# Substitutions in a minibinder against an Acidobacteriota toxin

The target is a toxin from Acidobacteriota, or possibly one domain of it.

Target sequence: MANSYKITEFAVSDLKEIWEYIAEFNSESASRTINELTEKFHLLANNPMLGRTEHDYIIGLRSFPYKKYVIYYFPTENGVEIYRVFHGARNIEDSFEDYFEGLKS

Starting minibinder: NPRRRMSREEIESLQRRMADIMRRAGNADPSLLEEARRLLEEARRAGDDKIARKAAFYVDLIENQLRNQ

Predicted structure:
């Protein structure tokens, strides 16, 4: 019985931006960073409650810091869904405005 | 200029395939990895550095997903 992760289009775009930034300086480092992040996605899929709850921003949302990144995800029946991967952990309210705008429409 | 240019149709085909890969990359399977690798190779042969860079990212991401599952 295997848990798995899925990555939202928002998080794929976040990962692409991270990869592209690093790859301008070192393509091997860019690939390693993606590998490290996806290893954390796998860890979270098997341990969905590791992250801190973030209900105040989005019901069911959790966050998990790794190095200079914060992984935002939702637990699912079969693992997790990776929602966003942000650099740093400062003020996330502005970062989630697009999500709230999408729910209103 | 003896340099071969990609046709508009060729560029549009690469872009459509990239968009499809992007939509599916978050829940990948082995056939998507093959598609991403072909796109990368085609973009490199065509000299389209922007598409090749994006395709390389998707190859990395999809490979990692399949390795973890």
């Amino acid at each position: 019985m295997a848990n798995s992760y899925k990555i939202t289009e928002f998080a794929v775009s976040d990962l692409k931006e991270i990869w592209e930034y690093i790859a301008e300086f070192n393509s091997e480092s860019a690939s390693r960073t993606i590998n490290e992040l996806t290893e954390k996605f796998h860890l979270l899929a098997n341990n969905p409650m590791l992250g801190r709850t973030e209900h105040d921003y989005i019901i069911g949302l959790r966050s998990f810091p790794y190095k200079k990144y914060v992984i935002y995800y939702f637990p699912t029946e079969n693992g997790v869904e990776i929602y966003r991967v942000f650099h740093g952990a400062r003020n996330i309210e502005d970062s989630f405005e697009d999500y709230f705008e999408g729910l209103k429409s | 200029n003896p340099r071969r240019r990609m046709s508009r149709e060729e560029i549009e085909s690469l872009q459509r395939r990239m968009a499809d890969i992007m939509r599916r990359a978050g829940n990948a399977d082995p056939s998507l990895l093959e598609e991403a690798r072909r796109l990368l190779e085609e973009a490199r042969r065509a000299g389209d550095d922007k598409i090749a860079r994006k395709a390389a990212f998707y190859v990395d991401l999809i490979e990692n997903q399949l390795r973890n599952q």

Every structure and outcome here is a computational prediction, and none comes from an assay.

## 1. Design N64S

The first substitution is N64S. In the starting baseline, Asn64 on the binder's third helix rests against the target's Asn35 and Thr38.

The predicted outcome for binding is a large improvement, and this design becomes the baseline. Ser64 keeps those contacts and adds target Ile34, while binder Leu61 also reaches Ile34 and binder Asn68 meets target Glu39. Asn68 gives up a hydrogen bond to the Thr38 backbone. The smaller side chain probably lets the two helices settle closer together.

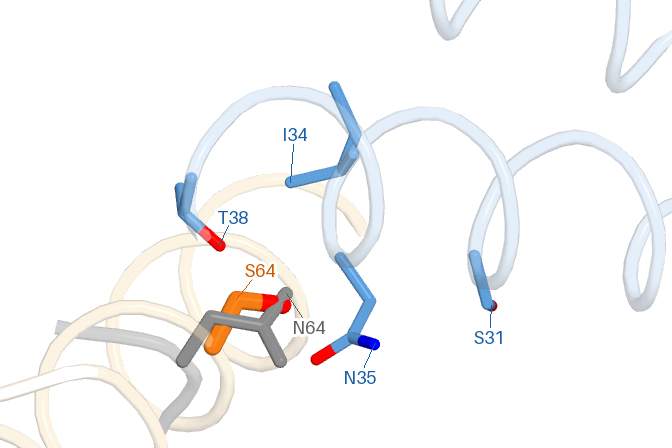
N64S beside target Ser31, Ile34, Asn35 and Thr38, with the old side chain gray, the new one orange and target residues blue. Here and below, any dashes link polar atoms that lie close in one sampled model; the text counts only contacts that most of the models share.

## 2. Design Y58K

Y58K replaces a third-helix tyrosine that only grazes the target's Val12 and Lys16.

With this substitution, the target is expected to find the binder a far looser partner, and the baseline stands. No reliable bound arrangement emerges. The slight original contacts do not explain the loss, although lysine may be repelled by Lys16, or the ring may support the binder's fold.

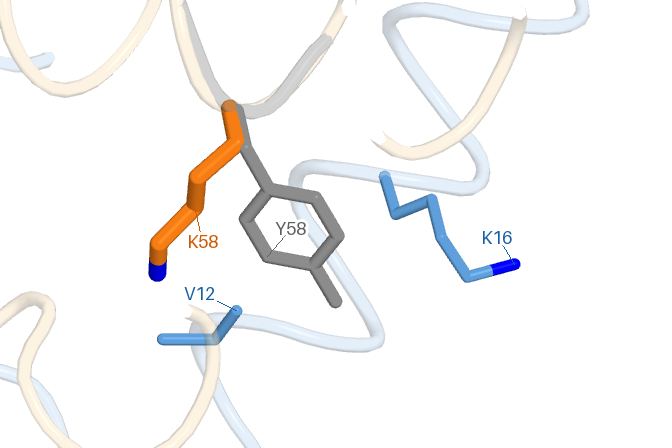
Y58K with target Val12 and Lys16.

## 3. Design N27D

Asn27, in a binder loop, brushes the target's Lys6. N27D gives it a negative charge.

The variant shows a loss in predicted affinity and is set aside. Asp27 makes no lasting contact with the target. An opposite charge nearby evidently does not guarantee a salt bridge, and the contacts say little more about the cause.

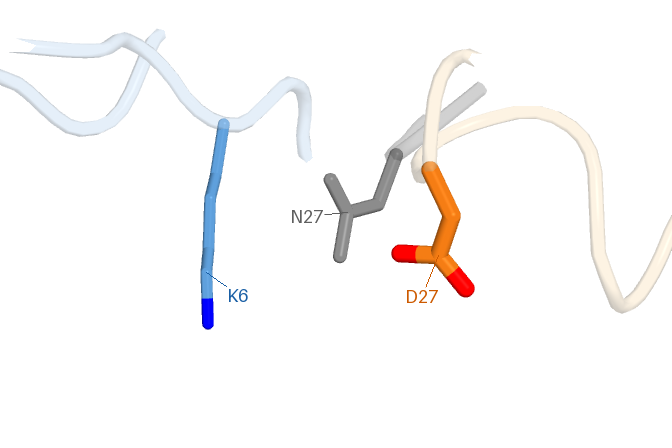
N27D with target Lys6.

## 4. Design S64I

S64I puts a larger, hydrophobic side chain where the binder's Ser64 meets target Ile34, Asn35 and Thr38.

The expectation is that it weakens binding greatly, so serine stays. The complex can no longer be modelled with confidence. Isoleucine branches at its beta carbon, right beside the backbone, and probably crowds the closely spaced helices.

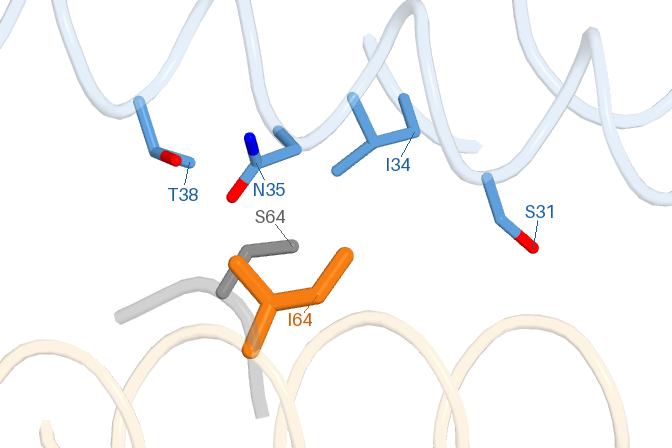
S64I with target Ser31, Ile34, Asn35 and Thr38.

## 5. Design G26I with F57N

G26I alters a loop glycine whose backbone hydrogen-bonds to that of target Ile7. F57N replaces a third-helix ring lying against target Val12, Leu15, Lys16 and Trp19.

The predicted result is a steep decline in binding, and neither is kept. The binder finds no convincing placement. Isoleucine could distort the loop, and asparagine could leave a largely hydrophobic patch uncovered, but their effects cannot be separated.

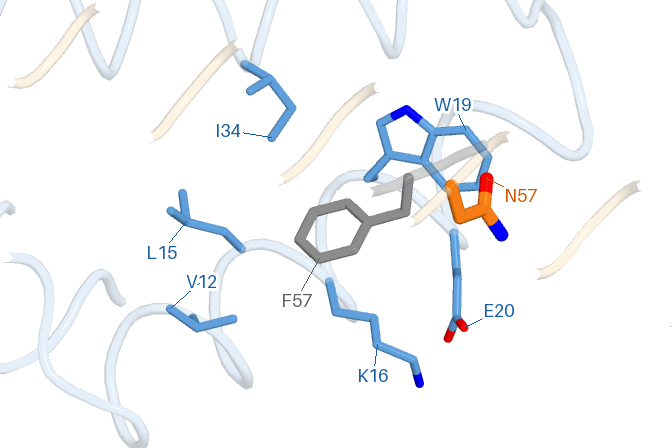
F57N, laid onto the earlier design's pose, with target Val12, Leu15, Lys16, Trp19, Glu20 and Ile34.

## 6. Design S64T

S64T adds a methyl group to the binder serine that contacts target Ile34, Asn35 and Thr38.

In the model, this makes the binder a much looser partner, and the baseline is retained. Thr64 still touches Asn35 and Thr38 and hydrogen-bonds to the latter, but loses Ile34. Since serine outperforms asparagine, isoleucine and threonine, the site appears to need a small, unbranched residue, and a hydroxyl alone is not enough.

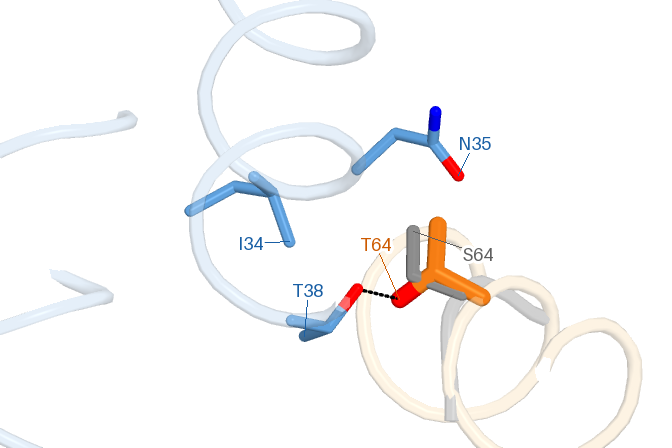
S64T with target Ile34, Asn35 and Thr38.

## 7. Design D60E

D60E lengthens Asp60, a third-helix residue that hydrogen-bonds to the target's Trp19 and Ser31.

Predicted affinity is about level, so the baseline keeps aspartate. Glu60 lies against Ser31 and Ile34 and hydrogen-bonds to Asn35 instead. Nearby, binder Ala56 leaves target Trp19, binder Leu61 leaves Ile34, and binder Asn68 loses a hydrogen bond to target Thr38. Gains and losses seem to cancel.

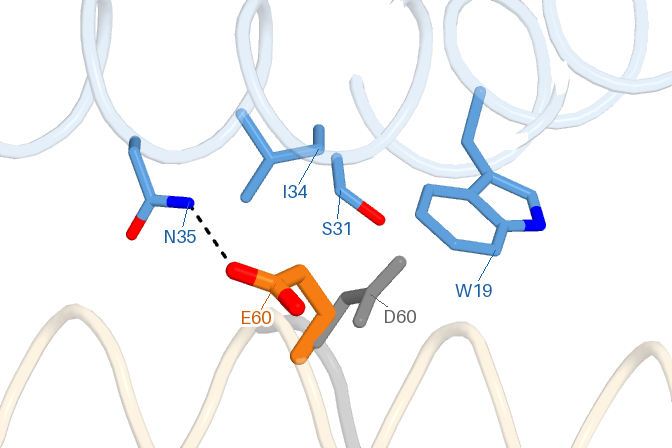
D60E with target Trp19, Ser31, Ile34 and Asn35.

## 8. Design L61E

Leu61, on the binder's third helix, sits against target Val12 and Ile34. L61E makes it acidic.

Binding is expected to weaken sharply, and leucine remains. The prediction yields no dependable complex. A carboxylate between these hydrocarbon side chains would probably shed water without finding a polar partner in return.

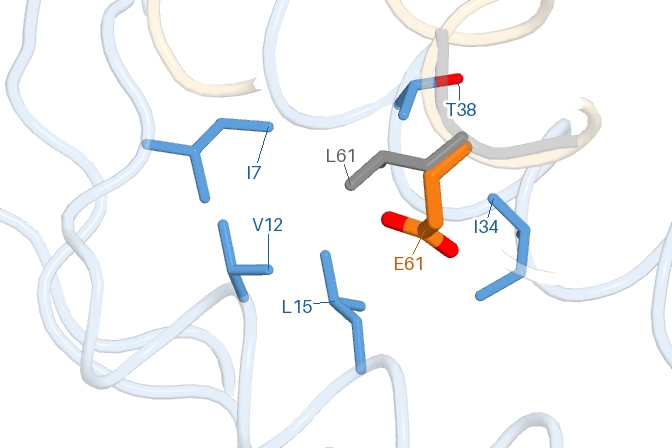
L61E, laid onto the earlier design's pose, with target Ile7, Val12, Leu15, Ile34 and Thr38.

## 9. Design G26L with R53I

G26L changes the loop glycine paired with the backbone of target Ile7. R53I replaces a third-helix arginine resting on target Trp19.

The computed outcome is a large decline in binding, and both are discarded. The binder's position becomes uncertain. Bulk in the loop is again a plausible cause, though isoleucine at position 53 may contribute.

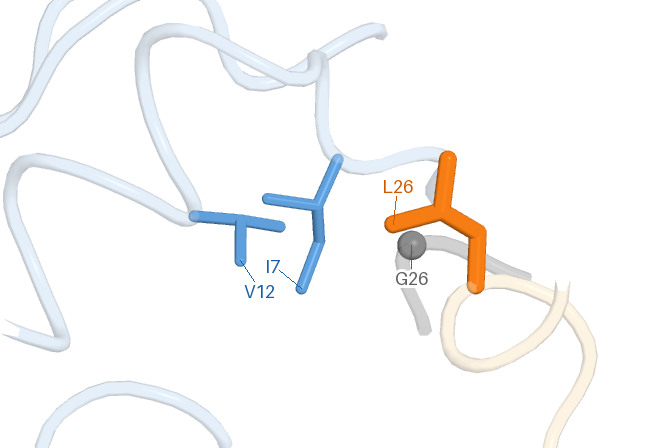
G26L with target Ile7 and Val12.

## 10. Design F57M

F57M exchanges the binder's aromatic ring against target Val12, Leu15, Lys16 and Trp19 for a flexible hydrophobic chain.

The target is predicted to hold this variant far more loosely, so Phe57 stays. No trustworthy binding geometry appears. Because the substitution is made alone, it suggests that hydrophobicity is insufficient and that the patch needs the breadth and rigidity of a ring.

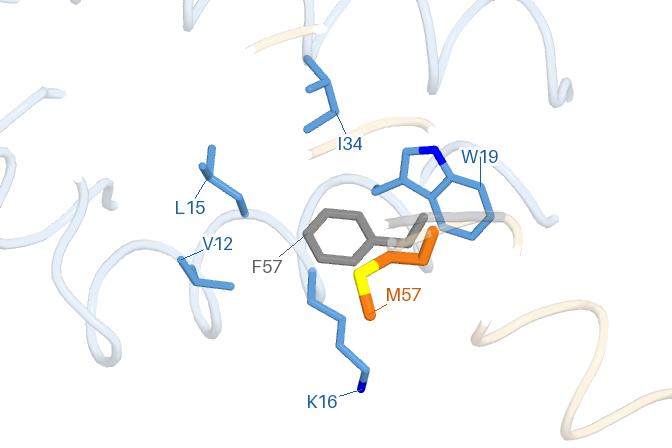
F57M, laid onto the earlier design's pose, with target Val12, Leu15, Lys16, Trp19 and Ile34.

## 11. Design R53M with D60E

R53M replaces the binder arginine lying on target Trp19, while D60E extends the aspartate hydrogen-bonded to Trp19 and target Ser31.

The pair roughly matches the baseline in predicted affinity and is not adopted. Met53 only skims Trp19. Glu60 hydrogen-bonds to target Ser31 and Asn35 and touches Ile34, which binder Leu61 no longer reaches. As D60E alone is also neutral, the charge of Arg53 seems dispensable here.

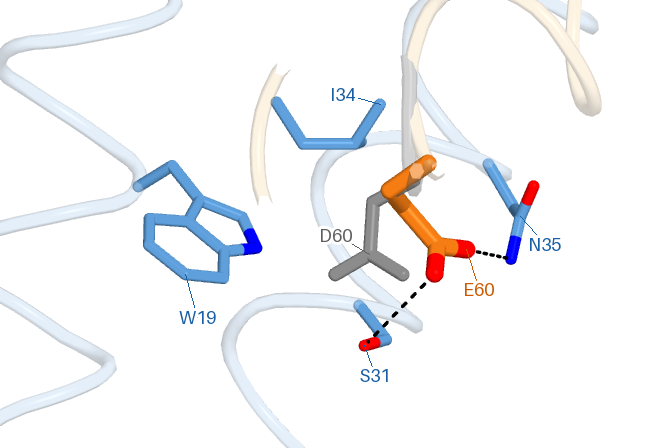
D60E with target Trp19, Ser31, Ile34 and Asn35.

## 12. Design M22H

M22H lies on the binder's first helix, where Met22 has no consistent contact with the target.

The model suggests that it strengthens binding, and this design becomes the baseline. His22 lies against target Glu9, Val12 and Ser13 and hydrogen-bonds to Ser13. A ring bearing polar nitrogens probably suits this mixed surface, covering the valine while engaging the serine hydroxyl.

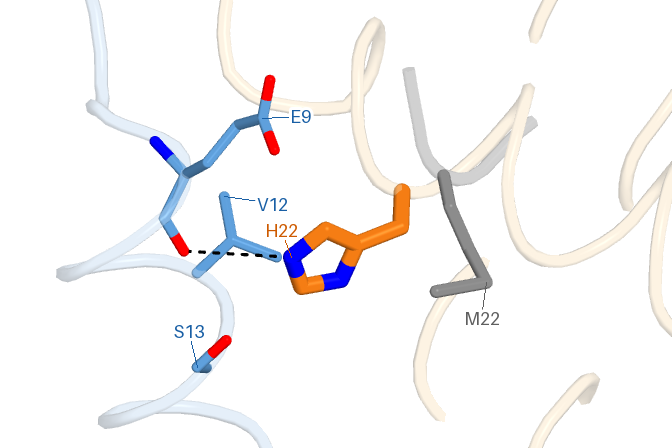
M22H with target Glu9, Val12 and Ser13.

## 13. Design Y58L with Q65H

Both substitutions fall on the third helix. Y58L replaces the tyrosine at the fringe of target Val12 and Lys16, and Q65H the glutamine against target Tyr5 and Ile7.

The forecast for binding is a decline, leaving the baseline in place. Leu58 makes no stable target contact, His65 keeps Tyr5 but loses Ile7, and binder His22 loses target Glu9. Poorer coverage of the target's strand may matter, but so may removal of the tyrosine.

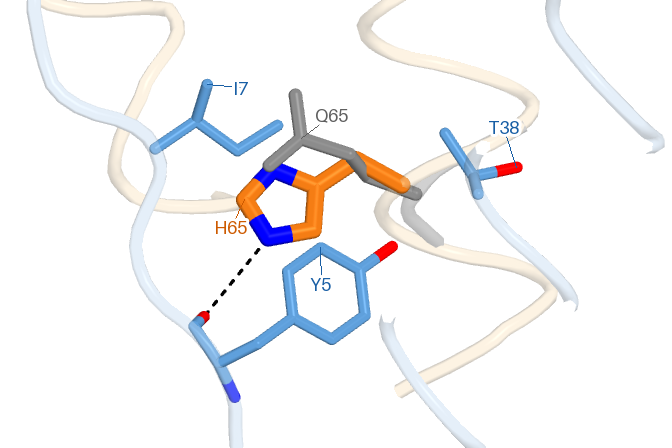
Q65H with target Tyr5, Ile7 and Thr38.

## 14. Design F57L with R67E

F57L replaces the binder ring on target Val12, Leu15, Lys16 and Trp19. R67E reverses the charge of a third-helix residue hydrogen-bonded to target Asn35.

Together they are predicted to make a far looser partner, and neither is carried forward. The model settles on no clear complex. Losing the ring could suffice, given F57M, but the role of Glu67 is unresolved.

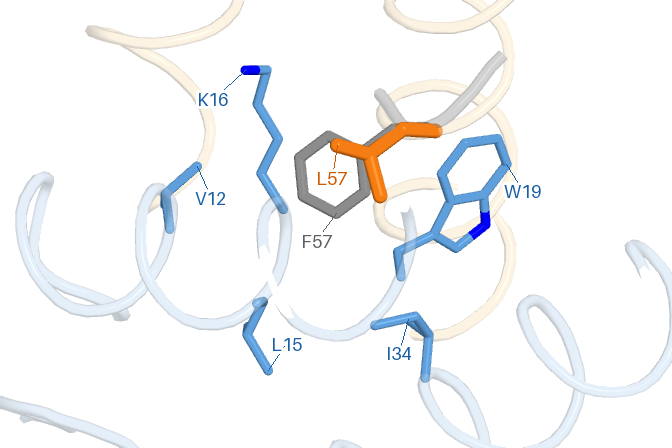
F57L, laid onto the earlier design's pose, with target Val12, Leu15, Lys16, Trp19 and Ile34.

## 15. Design Q69S

Q69S shortens the binder's last residue, which makes only glancing contact with target His42.

Predicted affinity is essentially unchanged, and the baseline keeps glutamine. Ser69 touches His42 just as lightly, so this terminal side chain probably contributes little in the present arrangement.

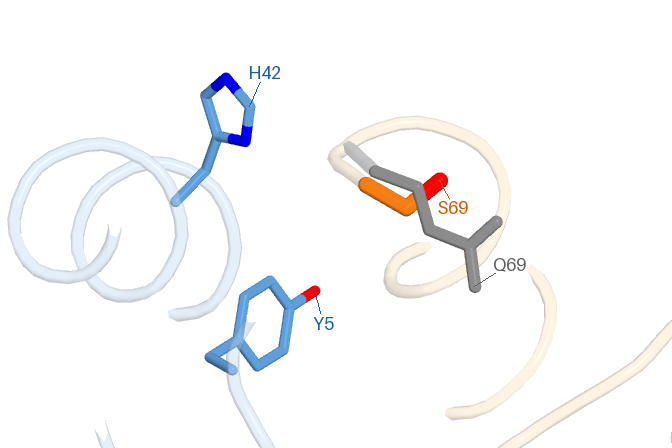
Q69S with target Tyr5 and His42.

## 16. Design G26S

G26S adds a small side chain to the loop glycine that hydrogen-bonds to the backbone of target Ile7.

It is expected to weaken binding, so glycine stays. Ser26 preserves the backbone pairing and adds a side-chain hydrogen bond to the Ile7 backbone, so the contacts do not explain the loss. The loop may need a conformation that glycine adopts most easily, which would also fit the designs containing Ile26 and Leu26.

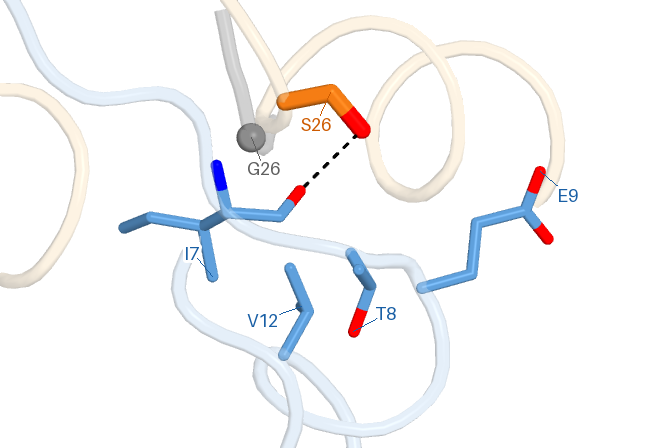
G26S with target Ile7, Thr8, Glu9 and Val12.

## 17. Design K54E with D60G

On the third helix, K54E reverses the charge of a lysine that just reaches target Glu20. D60G removes the side chain hydrogen-bonded to target Trp19 and Ser31.

The predicted outcome for binding is an improvement, and both enter the baseline. Glu54 forms a salt bridge with target Lys16, while Gly60 only brushes target Asn35. Binder Ser64 gains a hydrogen bond to Asn35, and binder Asn68 one to target Tyr5, although binder Ala56, Leu61 and Asn68 lose touch with target Trp19, Ile34 and Glu39, respectively. The charge pairing and the room left by glycine may each help, but neither is tested alone.

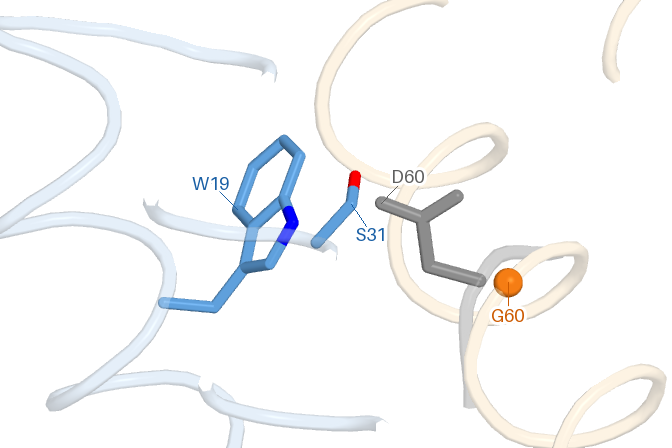
D60G with target Trp19 and Ser31.

## 18. Design L61E on the new baseline

L61E is now made in a binder whose Leu61 rests on target Val12.

The target is again expected to find the variant a far looser partner, and leucine is retained. Glu61 hydrogen-bonds to target Tyr5, binder Ser64 bonds to Tyr5 and His42, and binder Tyr58 meets target Lys16. However, binder Arg23, Gly26 and Asn27 lose target Glu9, Ile7 and Lys6, respectively. The binder seems to shift to accommodate the charge, sacrificing its backbone pairing.

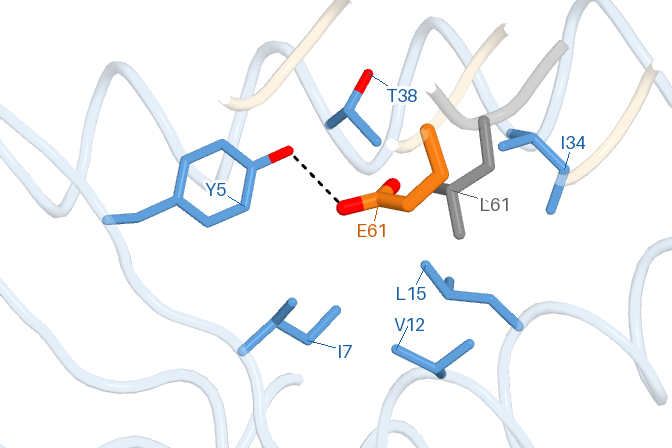
L61E with target Tyr5, Ile7, Val12, Leu15, Ile34 and Thr38.

## 19. Design H22V with Q69I

H22V replaces the binder histidine on target Glu9, Val12 and Ser13. Q69I replaces the terminal glutamine, which now lies against target Tyr5 and hydrogen-bonds to its backbone.

The variant suffers a large loss in predicted affinity, and the baseline holds. Neither new residue keeps a regular target contact. Binder Tyr58 gains target Val12, but binder Ala25 loses it, and binder Ser64 and Arg67 lose their hydrogen bonds to target Asn35. Valine probably lacks histidine's reach and polarity, though Ile69 may share responsibility.

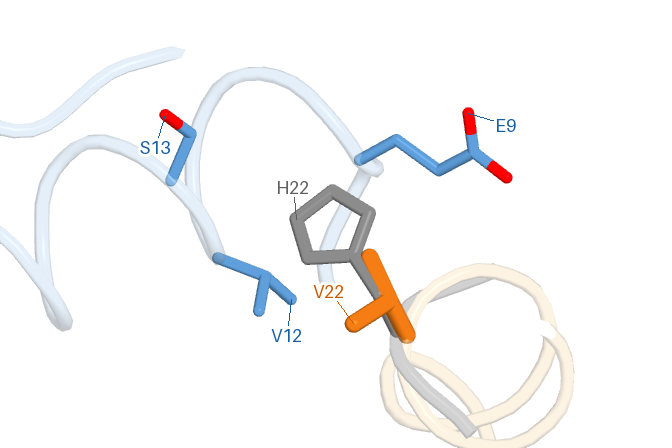
H22V with target Glu9, Val12 and Ser13.

## The resulting binder

Design 17 is the best overall. It carries M22H, K54E, D60G and N64S, has a confidently modelled interface, and is predicted to bind far better than the starting minibinder.

Final sequence: NPRRRMSREEIESLQRRMADIHRRAGNADPSLLEEARRLLEEARRAGDDKIAREAAFYVGLIESQLRNQ

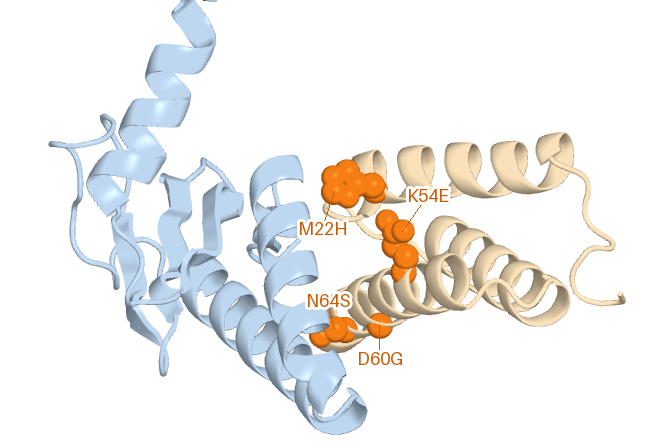
The whole final complex, with the target pale blue, the binder pale orange and side chains that differ from the start as orange spheres.

## What this target wants from a binder

The predictions favor a hydrophobic center on the binder's third helix, with the aromatic Phe57 against target Leu15, Lys16, Trp19 and Ile34, and Leu61 on target Val12. Beside target Asn35 and Thr38, position 64 does best with a small, unbranched serine. In the loop, they favor Gly26 paired with the backbone of target Ile7, and on the first helix, a polar ring, His22, reaching target Ser13.

Polar binder residues complete the modelled interface, with Gln65 against the target's strand, Arg67 bonded to Asn35, and Asn68 to Tyr5, Thr38 and His42, though none is tested alone. Glu54, facing target Lys16, is favored in combination with Gly60. Binder positions 53, 60 and 69 tolerate some variation.

The predictions disfavor losing the ring at binder position 57, charge at 61, branching or bulk at 64, a side chain at 26, aspartate at 27 and lysine at 58. Fit appears to matter more than an added hydrogen bond, since Thr64, Ser26 and Glu61 each form one and still lower predicted affinity.